User: The target is a bacterial histidine phosphatase family protein.

Target sequence: MNNEKTIIILIRHGETMANRDGIFRGRKDFPLNKNGILQAQQLAEHIAKKFSLDAIYSGPLSRTTETAAPVAEKFNIPLQIEPRLNNISLGSWEGVPYSEIERKYPEQYHLWLTEPEKLRIPDGETLADVRIRSVESVDESVRKHTGQTIALVSHRAVIKPLIAGLIGLPAPYFWKIHIDNAAYCIIYHNLERGFEIYQSNINSYLGQFVVEEGG

Starting nanobody, numbered sequentially along its chain: QVQLVESGGGVVQPGRSLRLSCAASGSILYVNIMGWYRQAPGKQRELVASITGEYGSTNYADSVKGRFTISRDNSKNTMYLQMNSLKPEDTAVYYCYANIIVPPSPDNQELYRYWGQGTQVTVSS

The predicted pose of the binder on its target:
Amino acid sequence: MNNEKTIIILIRHGETMANRDGIFRGRKDFPLNKNGILQAQQLAEHIAKKFSLDAIYSGPLSRTTETAAPVAEKFNIPLQIEPRLNNISLGSWEGVPYSEIERKYPEQYHLWLTEPEKLRIPDGETLADVRIRSVESVDESVRKHTGQTIALVSHRAVIKPLIAGLIGLPAPYFWKIHIDNAAYCIIYHNLERGFEIYQSNINSYLGQFVVEEGG
Amino acid sequence: QVQLVESGGGVVQPGRSLRLSCAASGSILYVNIMGWYRQAPGKQRELVASITGEYGSTNYADSVKGRFTISRDNSKNTMYLQMNSLKPEDTAVYYCYANIIVPPSPDNQELYRYWGQGTQVTVSS
């Protein structure tokens, strides 16, 4: 019987120009900007001082891989790519400024701001779709890494539905959970308690934050 | 074994141009992002430019915007940095880097960061 605690460090990628300029991202690959690169370095130094780390996974987009790579280097472990941690697909909204979506699709944009869990974008994913695949990935990870400490680097639109799935939060949850670029949460798992949010939005090592108004 | 091979550095007068190249070779499944850092004497290494693999999204340091252009040869794992209107402040060792996904399998993809050994660019009269 293995009731050892597994520790999950759940990390949001660093800042991109799309975060700063209010652009819908989805699976369009926006690289880290200058501040995002600094954030990734600050994160790596902080994590190396505070944790041991047995494995690190990220989604495939450069903003997640570039955030994760300095952490992996500090621990001399490979960065593993986990497709189920990829960002939500936003279909035709990818790369479009928030203001343009507000003008062209005002009702859907309002739904994004108020009840994004109900939003359906043609050729995109829903938050429920993201919850299912991300929870499946984490369930597999805790079985593989029982008693270990692992890091997962992903996106705001993955982390929030993942948290909701792991601890059973009903909709609406999305705008009730906050995580800054390059900040992290600590999640515990063991067989007796299941998942527990131990700390959220840890950002003390970071300097500047983008205020993301409009979504 | 992945290797990055840089070329194109040298000594030039202000206002002239240089073109750097960086070729990635070895066992490569996918180049996630490539780019250039530079380090001037007494300064920290800074990002100059980067380009993402599939879609070619670029990022530039403010100090080089409009003067430098990063590009990638789609048929090769090679990238280029065209450096126009060079200034003495551009004097540095330029390092290429790449984040590269390597096999062994679809279910076990790993990403590694690789660095070139650096090439000197000197802008002086």
């Amino acid at each position: 019987m293995n009731n050892e605690k597994t520790i999950i460090i759940l990390i949001r990628h660093g800042e991109t120009m799309a975060n700063r300029d209010g652009i819908f991202r989805g699976r369009k690959d926006f690289p880290l900007n200058k501040n995002g690169i600094l954030q990734a370095q600050q994160l790596a130094e902080h994590i190396a001082k505070k944790f041991s780390l047995d494995a690190i996974y990220s989604g495939p987009l450069s903003r997640t891989t570039e955030t994760a790579a300095p952490v992996a280097e500090k621990f001399n472990i490979p960065l593993q790519i986990e497709p189920r941690l990829n960002n939500i697909s936003l279909g035709s909204w990818e790369g479009v400024p928030y203001s343009e979506i507000e003008r062209k699709y005002p009702e859907q944009y309002h739904l994004w701001l108020t009840e994004p869990e109900k939003l359906r974008i043609p050729d995109g994913e829903t938050l429920a779709d993201v919850r299912i695949r991300s929870v499946e990935s984490v369930d597999e990870s805790v079985r593989k890494h029982t008693g270990q400490t692992i890091a997962l680097v992903s996106h705001r639109a993955v982390i929030k539905p993942l948290i909701a799935g792991l601890i059973g939060l009903p909709a609406p949850y999305f705008w009730k959970i906050h995580i800054d670029n390059a900040a992290y949460c600590i999640i515990y798992h063991n067989l007796e308690r299941g998942f527990e949010i131990y700390q959220s939005n840890i950002n003390s090592y970071l300097g500047q934050f983008v205020v993301e108004e409009g979504g | 074994q992945v290797q990055l091979v840089e070329s194109g550095g040298g000594v030039v007068q202000p206002g002239r141009s240089l073109r750097l190249s960086c070729a990635a070779s070895g066992s490569i499944l996918y180049v996630n992002i490539m780019g250039w850092y530079r380090q001037a004497p007494g300064k920290q290494r800074e990002l100059v430019a980067s380009i993402t693999g599939e879609y070619g999204s670029t990022n530039y340091a403010d100090s080089v915007k409009g003067r430098f252009t990063i590009s990638r040869d789609n048929s090769k794992n090679t990238m280029y940095l065209q450096m126009n209107s060079l200034k003495p402040e551009d004097t540095a060792v330029y390092y290429c880097y790449a984040n590269i996904i390597v096999p062994p399998s679809p279910d076990n993809q790993e990403l590694y960061r690789y660095w070139g050994q650096g090439t000197q660019v000197t802008v002086s009269s």

Expert: Every structure and outcome here reflects a computed picture of the interface, not a laboratory measurement.

User: Up, down or flat: binding after Ile33→Tyr in the binder's CDR1?

Expert: Predicted binding is far down. Ile33 rests against the target's Ser62 and Glu66, whereas the tyrosine design cannot be placed reliably on the target. The ring may be too bulky for that spot.

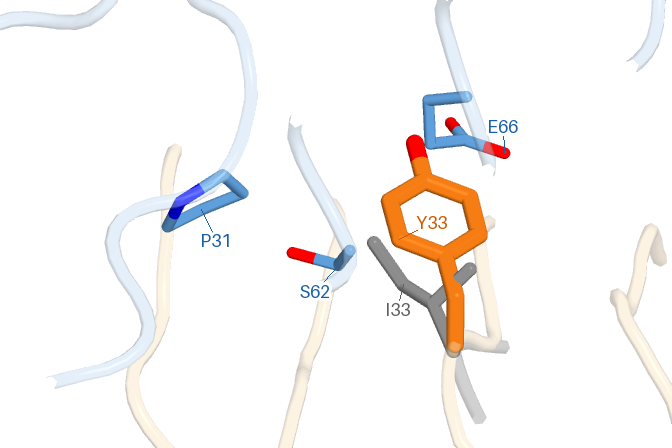
Ile33→Tyr is overlaid on the earlier pose near target Pro31, Ser62 and Glu66, with the old side chain gray, the new one orange and target residues blue. These views use one predicted model apiece and draw its polar contacts as dashes; the discussion ignores those that don't recur across predictions.

User: Does Glu110→Val in CDR3 reduce the binder's affinity?

Expert: No, predicted affinity stays about the same, and the change is not kept. Both side chains lie against the target's Pro78, suggesting that this contact needs no charge.

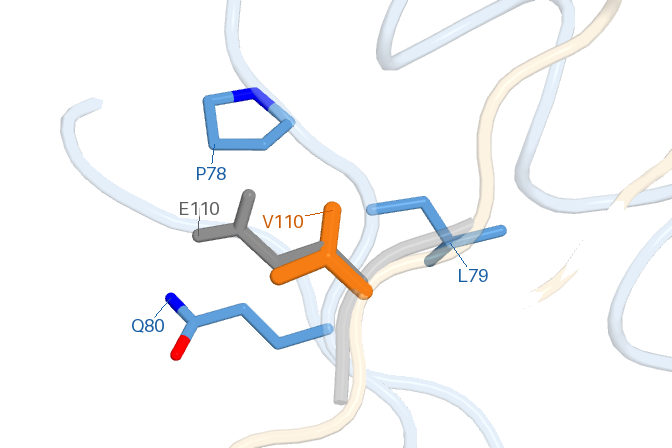
Glu110→Val is shown with target Pro78, Leu79 and Gln80.

User: Does Ile101→Leu in CDR3 make the binder stick better?

Expert: No, it makes predicted binding worse. Both isomers meet the target's Ile81, so the contacts do not explain the loss.

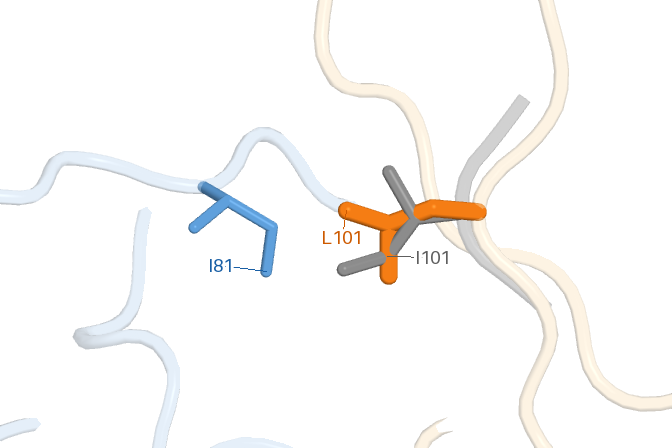
Ile101→Leu appears beside target Ile81.

User: Characterise the effect of Tyr55→Asp in CDR2.

Expert: Favourable: predicted binding improves, and this becomes the running best. Tyr55 has no stable partner on the target. Aspartate forms a salt bridge with the target's Lys28, and it touches the target's Asp29 and hydrogen-bonds to its backbone, despite their like charges.

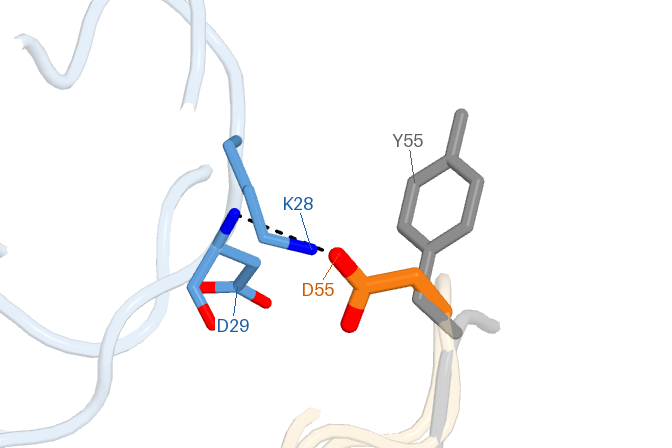
Tyr55→Asp is shown with target Lys28 and Asp29.

User: Is binding up, down or flat after Tyr112→Val in CDR3?

Expert: Sharply down in the prediction. Tyr112 leans on the target's Pro78, while valine makes no lasting contact, perhaps because it is too short.

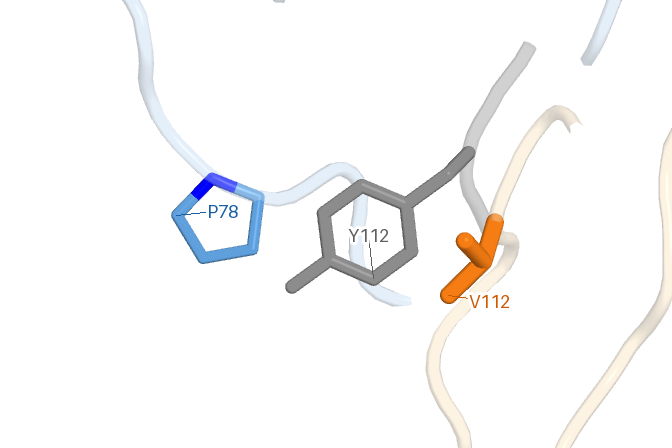
Tyr112→Val appears beside target Pro78.

User: Does Asp55→Lys in the binder reduce affinity?

Expert: No, computed affinity is about level, and Asp55 stays. Lysine gives up the contacts with target Lys28 and Asp29 and finds no steady replacement. The earlier gain may therefore owe more to removing tyrosine than to forming the salt bridge.

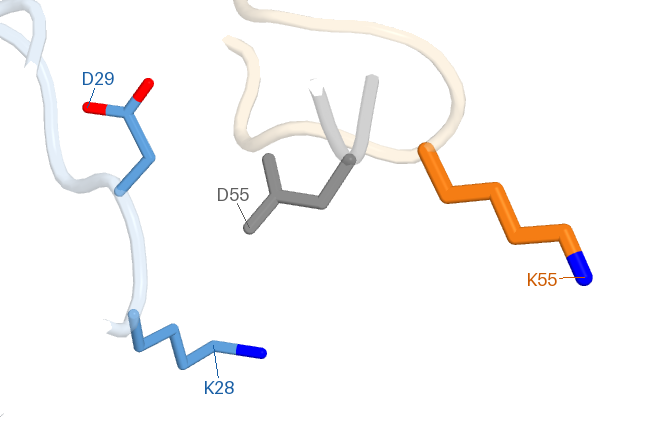
Asp55→Lys is drawn with target Lys28 and Asp29.

User: Does the binder hold on better with Ile33→Leu?

Expert: Yes, modelled binding improves, and Leu33 joins Asp55 in the running best. Leucine touches the same target residues as isoleucine, Ser62 and Glu66. Its different branching may fit this helical surface better without adding tyrosine's bulk.

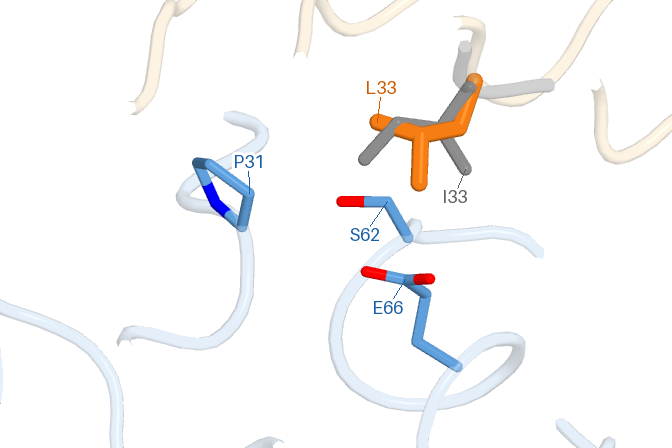
Ile33→Leu is shown with target Pro31, Ser62 and Glu66.

User: How would you characterise Arg113→Asn in CDR3?

Expert: Very unfavourable: predicted binding suffers greatly. Arg113 makes a salt bridge with the target's Glu66, and with asparagine no dependable binding arrangement emerges. This acidic patch probably calls for a long, positive side chain.

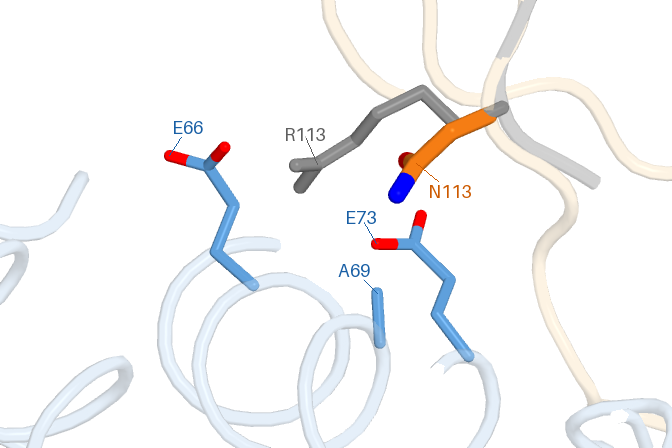
Arg113→Asn is overlaid on the earlier pose near target Glu66, Ala69 and Glu73.

User: Up, down or flat after Asn59→Lys in CDR2?

Expert: Far down, as modelled. Asn59 hydrogen-bonds to the backbone of the target's Leu32, while lysine merely lies against that residue and neighbouring Asn33. Packing seems a poor substitute for the hydrogen bond.

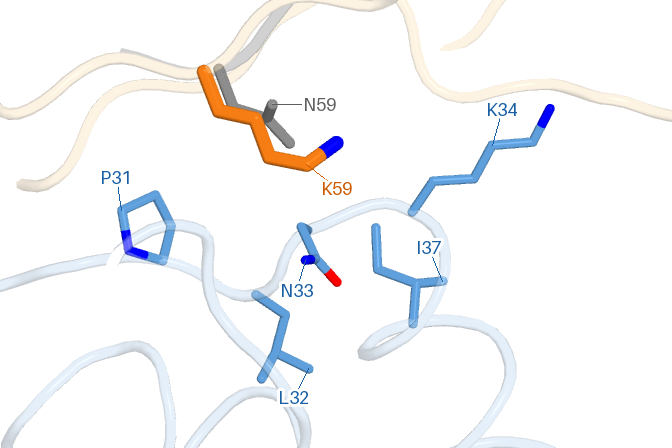
Asn59→Lys appears with target Pro31, Leu32, Asn33, Lys34 and Ile37.

User: Does Tyr97→Trp in CDR3 lower affinity?

Expert: Yes, predicted affinity falls steeply. Either ring only grazes the target's Glu66, and the binder's Arg113 even gains a salt bridge with target Glu73. The contacts leave this loss unexplained.

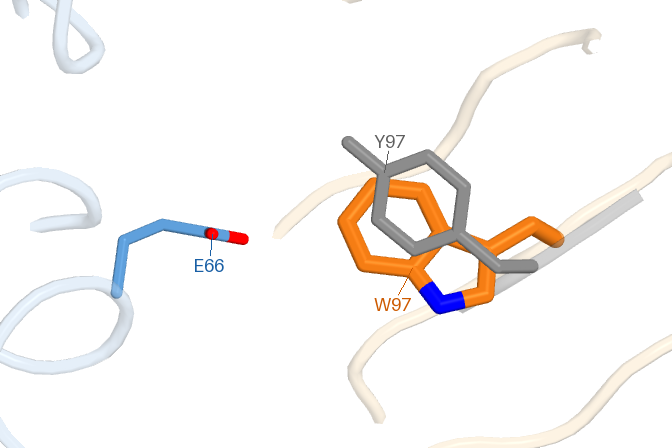
Tyr97→Trp is shown beside target Glu66.

User: Does Glu110→Gly make the binder stick better?

Expert: No, computed binding is far worse. Glutamate's contact with target Pro78 gives way to a faint brush with Leu79, and the binder shifts. The target's Ile81 loses both its packing with binder Ile101 and its backbone hydrogen bond with binder Gln109. Glycine may make this stretch too flexible to stay paired with the target's strand.

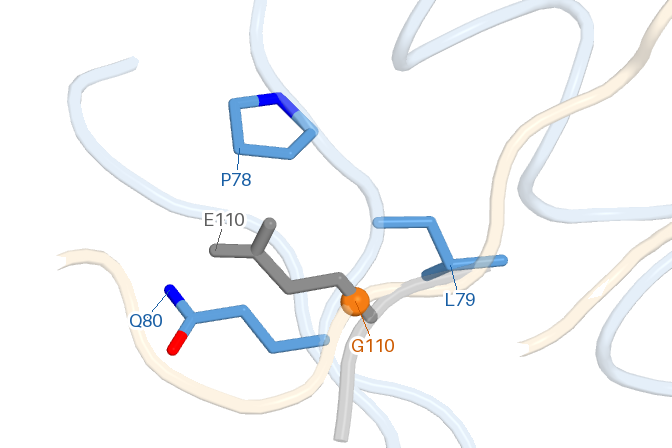
Glu110→Gly is drawn with target Pro78, Leu79 and Gln80.

User: Characterise Glu110→Val now that the binder carries Leu33 and Asp55.

Expert: Neutral: predicted binding is again about unaltered, so Glu110 remains. Valine keeps the contact with target Pro78. The binder's Asn108 loses a hydrogen bond to target Gln80, and its Tyr112 leaves Pro78, at no evident cost.

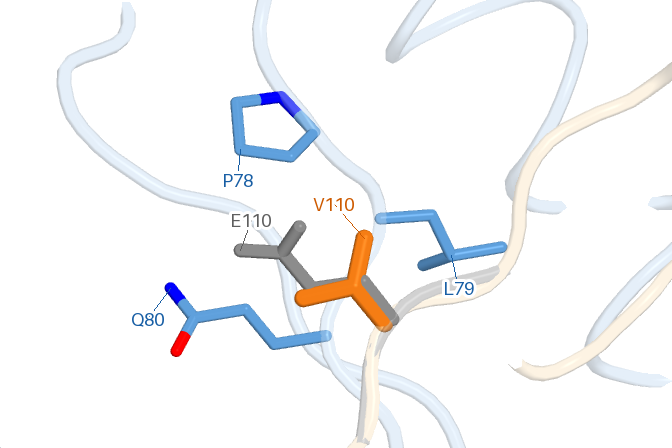
Glu110→Val appears with target Pro78, Leu79 and Gln80.

User: Up, down or flat: binding after Thr52→Val in CDR2?

Expert: Down, by prediction. Both residues sit against the target's Asp29 and Pro31, but the binder's Asp55 loses its salt bridge with target Lys28, along with its like-charge approach to Asp29. Since valine has nearly threonine's shape, the hydroxyl may help position this loop.

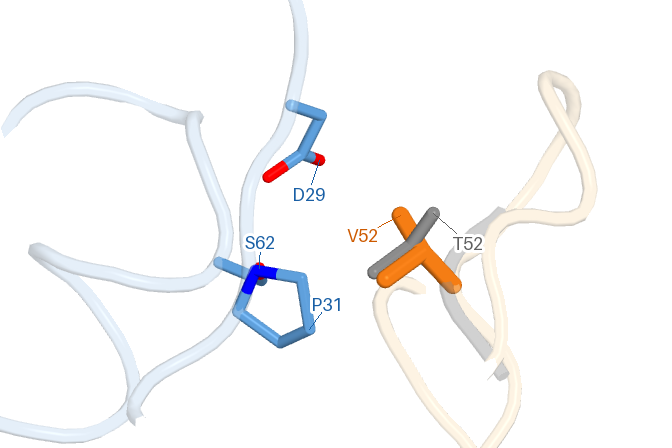
Thr52→Val is shown with target Asp29, Pro31 and Ser62.

User: Does Tyr112→Trp reduce the binder's affinity?

Expert: Yes, it greatly reduces expected affinity. Tryptophan keeps the contact with target Pro78 and adds Ile77. Over in CDR2, Ser57 gains contact with target Pro31, but Asp55 loses its hold on target Lys28 and Asp29. The larger ring may disturb how the whole binder sits.

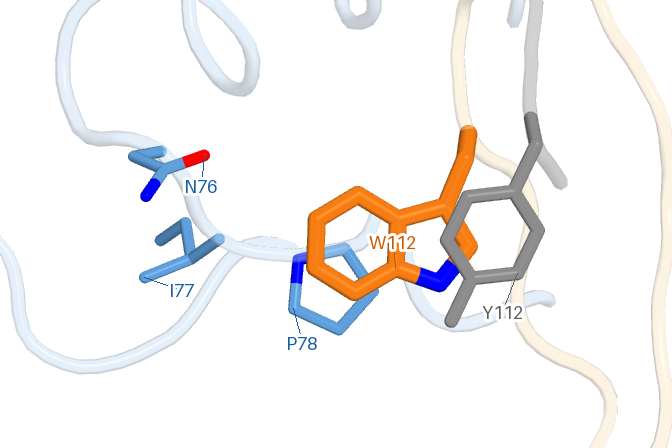
Tyr112→Trp is drawn with target Asn76, Ile77 and Pro78.

User: Does the binder stick better with Tyr112→Asp?

Expert: No, predicted binding is much worse. Tyrosine lies against target Pro78, whereas the aspartate design has no trustworthy placement. With valine and tryptophan also faring badly, tyrosine's particular size and shape seem to matter.

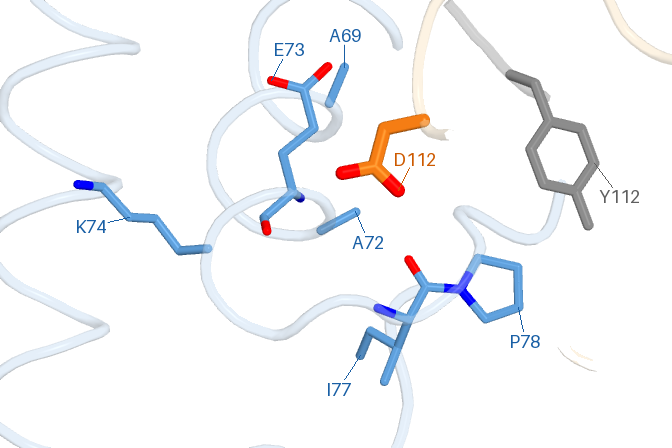
Tyr112→Asp is overlaid on the earlier pose near target Ala69, Ala72, Glu73, Lys74, Ile77 and Pro78.

User: Characterise the effect of Asn99→Leu in CDR3.

Expert: Favourable: modelled binding improves, and Leu99 enters the running best. Asparagine only skims the target's Thr65 and Glu66, while leucine settles against both, probably filling space along the helix. Elsewhere, the backbone of binder Asn32 gains a hydrogen bond to target Ser62, binder Asn59 meets target Asn33, and binder Arg113 forms a salt bridge with target Glu73.

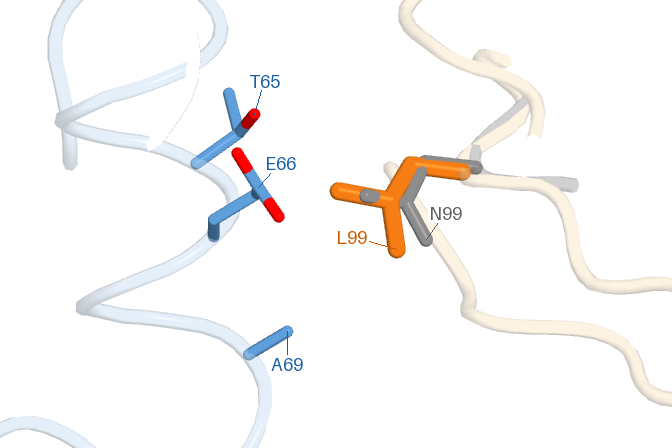
Asn99→Leu is shown with target Thr65, Glu66 and Ala69.

User: Up, down or flat after Glu110→Ile in the binder?

Expert: About flat in the prediction, so the running best stands. Isoleucine rests on target Pro78 as glutamate does. Binder Gln109 gains packing against target Ile81, while binder Tyr112 parts from Pro78. That contact again seems dispensable, so it cannot alone explain the preference for Tyr112.

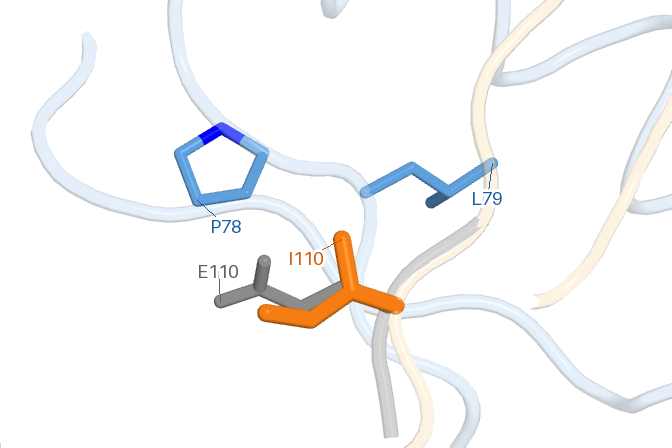
Glu110→Ile appears with target Pro78 and Leu79.

User: Which design is best overall?

Expert: The one carrying Ile33→Leu/Tyr55→Asp/Asn99→Leu. It is predicted to bind far better than the start, and its interface is modelled with confidence.

Its sequence: QVQLVESGGGVVQPGRSLRLSCAASGSILYVNLMGWYRQAPGKQRELVASITGEDGSTNYADSVKGRFTISRDNSKNTMYLQMNSLKPEDTAVYYCYALIIVPPSPDNQELYRYWGQGTQVTVSS

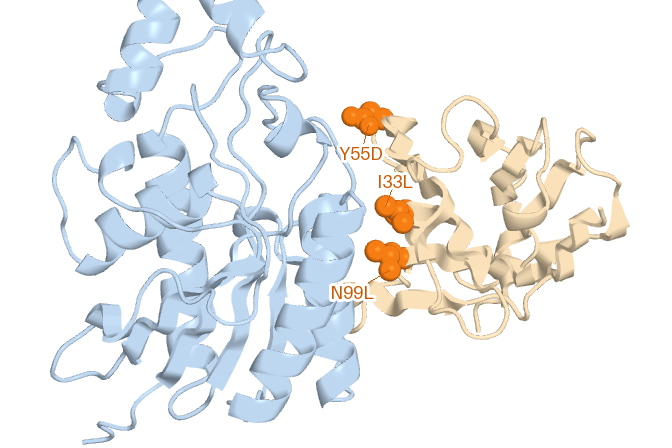
The whole complex shows the target in pale blue and the binder in pale orange, with the side chains from Ile33→Leu/Tyr55→Asp/Asn99→Leu as orange spheres.

User: What does this target want from a binder?

Expert: Along the target's helix, the predictions favour medium-sized aliphatic side chains, with binder Leu33 against Glu66 and binder Leu99 against Thr65 and Glu66. Around them, the binder's Asn32 supplies hydrogen bonds and its Arg113 offers a positive charge to a target glutamate.

At the target's strand, Leu79 and Ile81 pair with the backbones of binder Leu111 and Gln109. Nearby in the binder, isoleucine is preferred to leucine at 101 and tyrosine is favoured at 112, while 110 accepts glutamate, valine or isoleucine.

Against the target's loop from Lys28 to Asn33, the predictions favour the binder's small polar Thr52 and Asn59, which hydrogen-bond to its backbone. Aspartate and lysine serve about equally at binder position 55.

They disfavour tyrosine at binder positions 33 and 55, tryptophan at 97 or 112, and glycine at 110, as well as giving up the hydroxyl at 52, the amide at 59, the ring at 112 or the arginine at 113.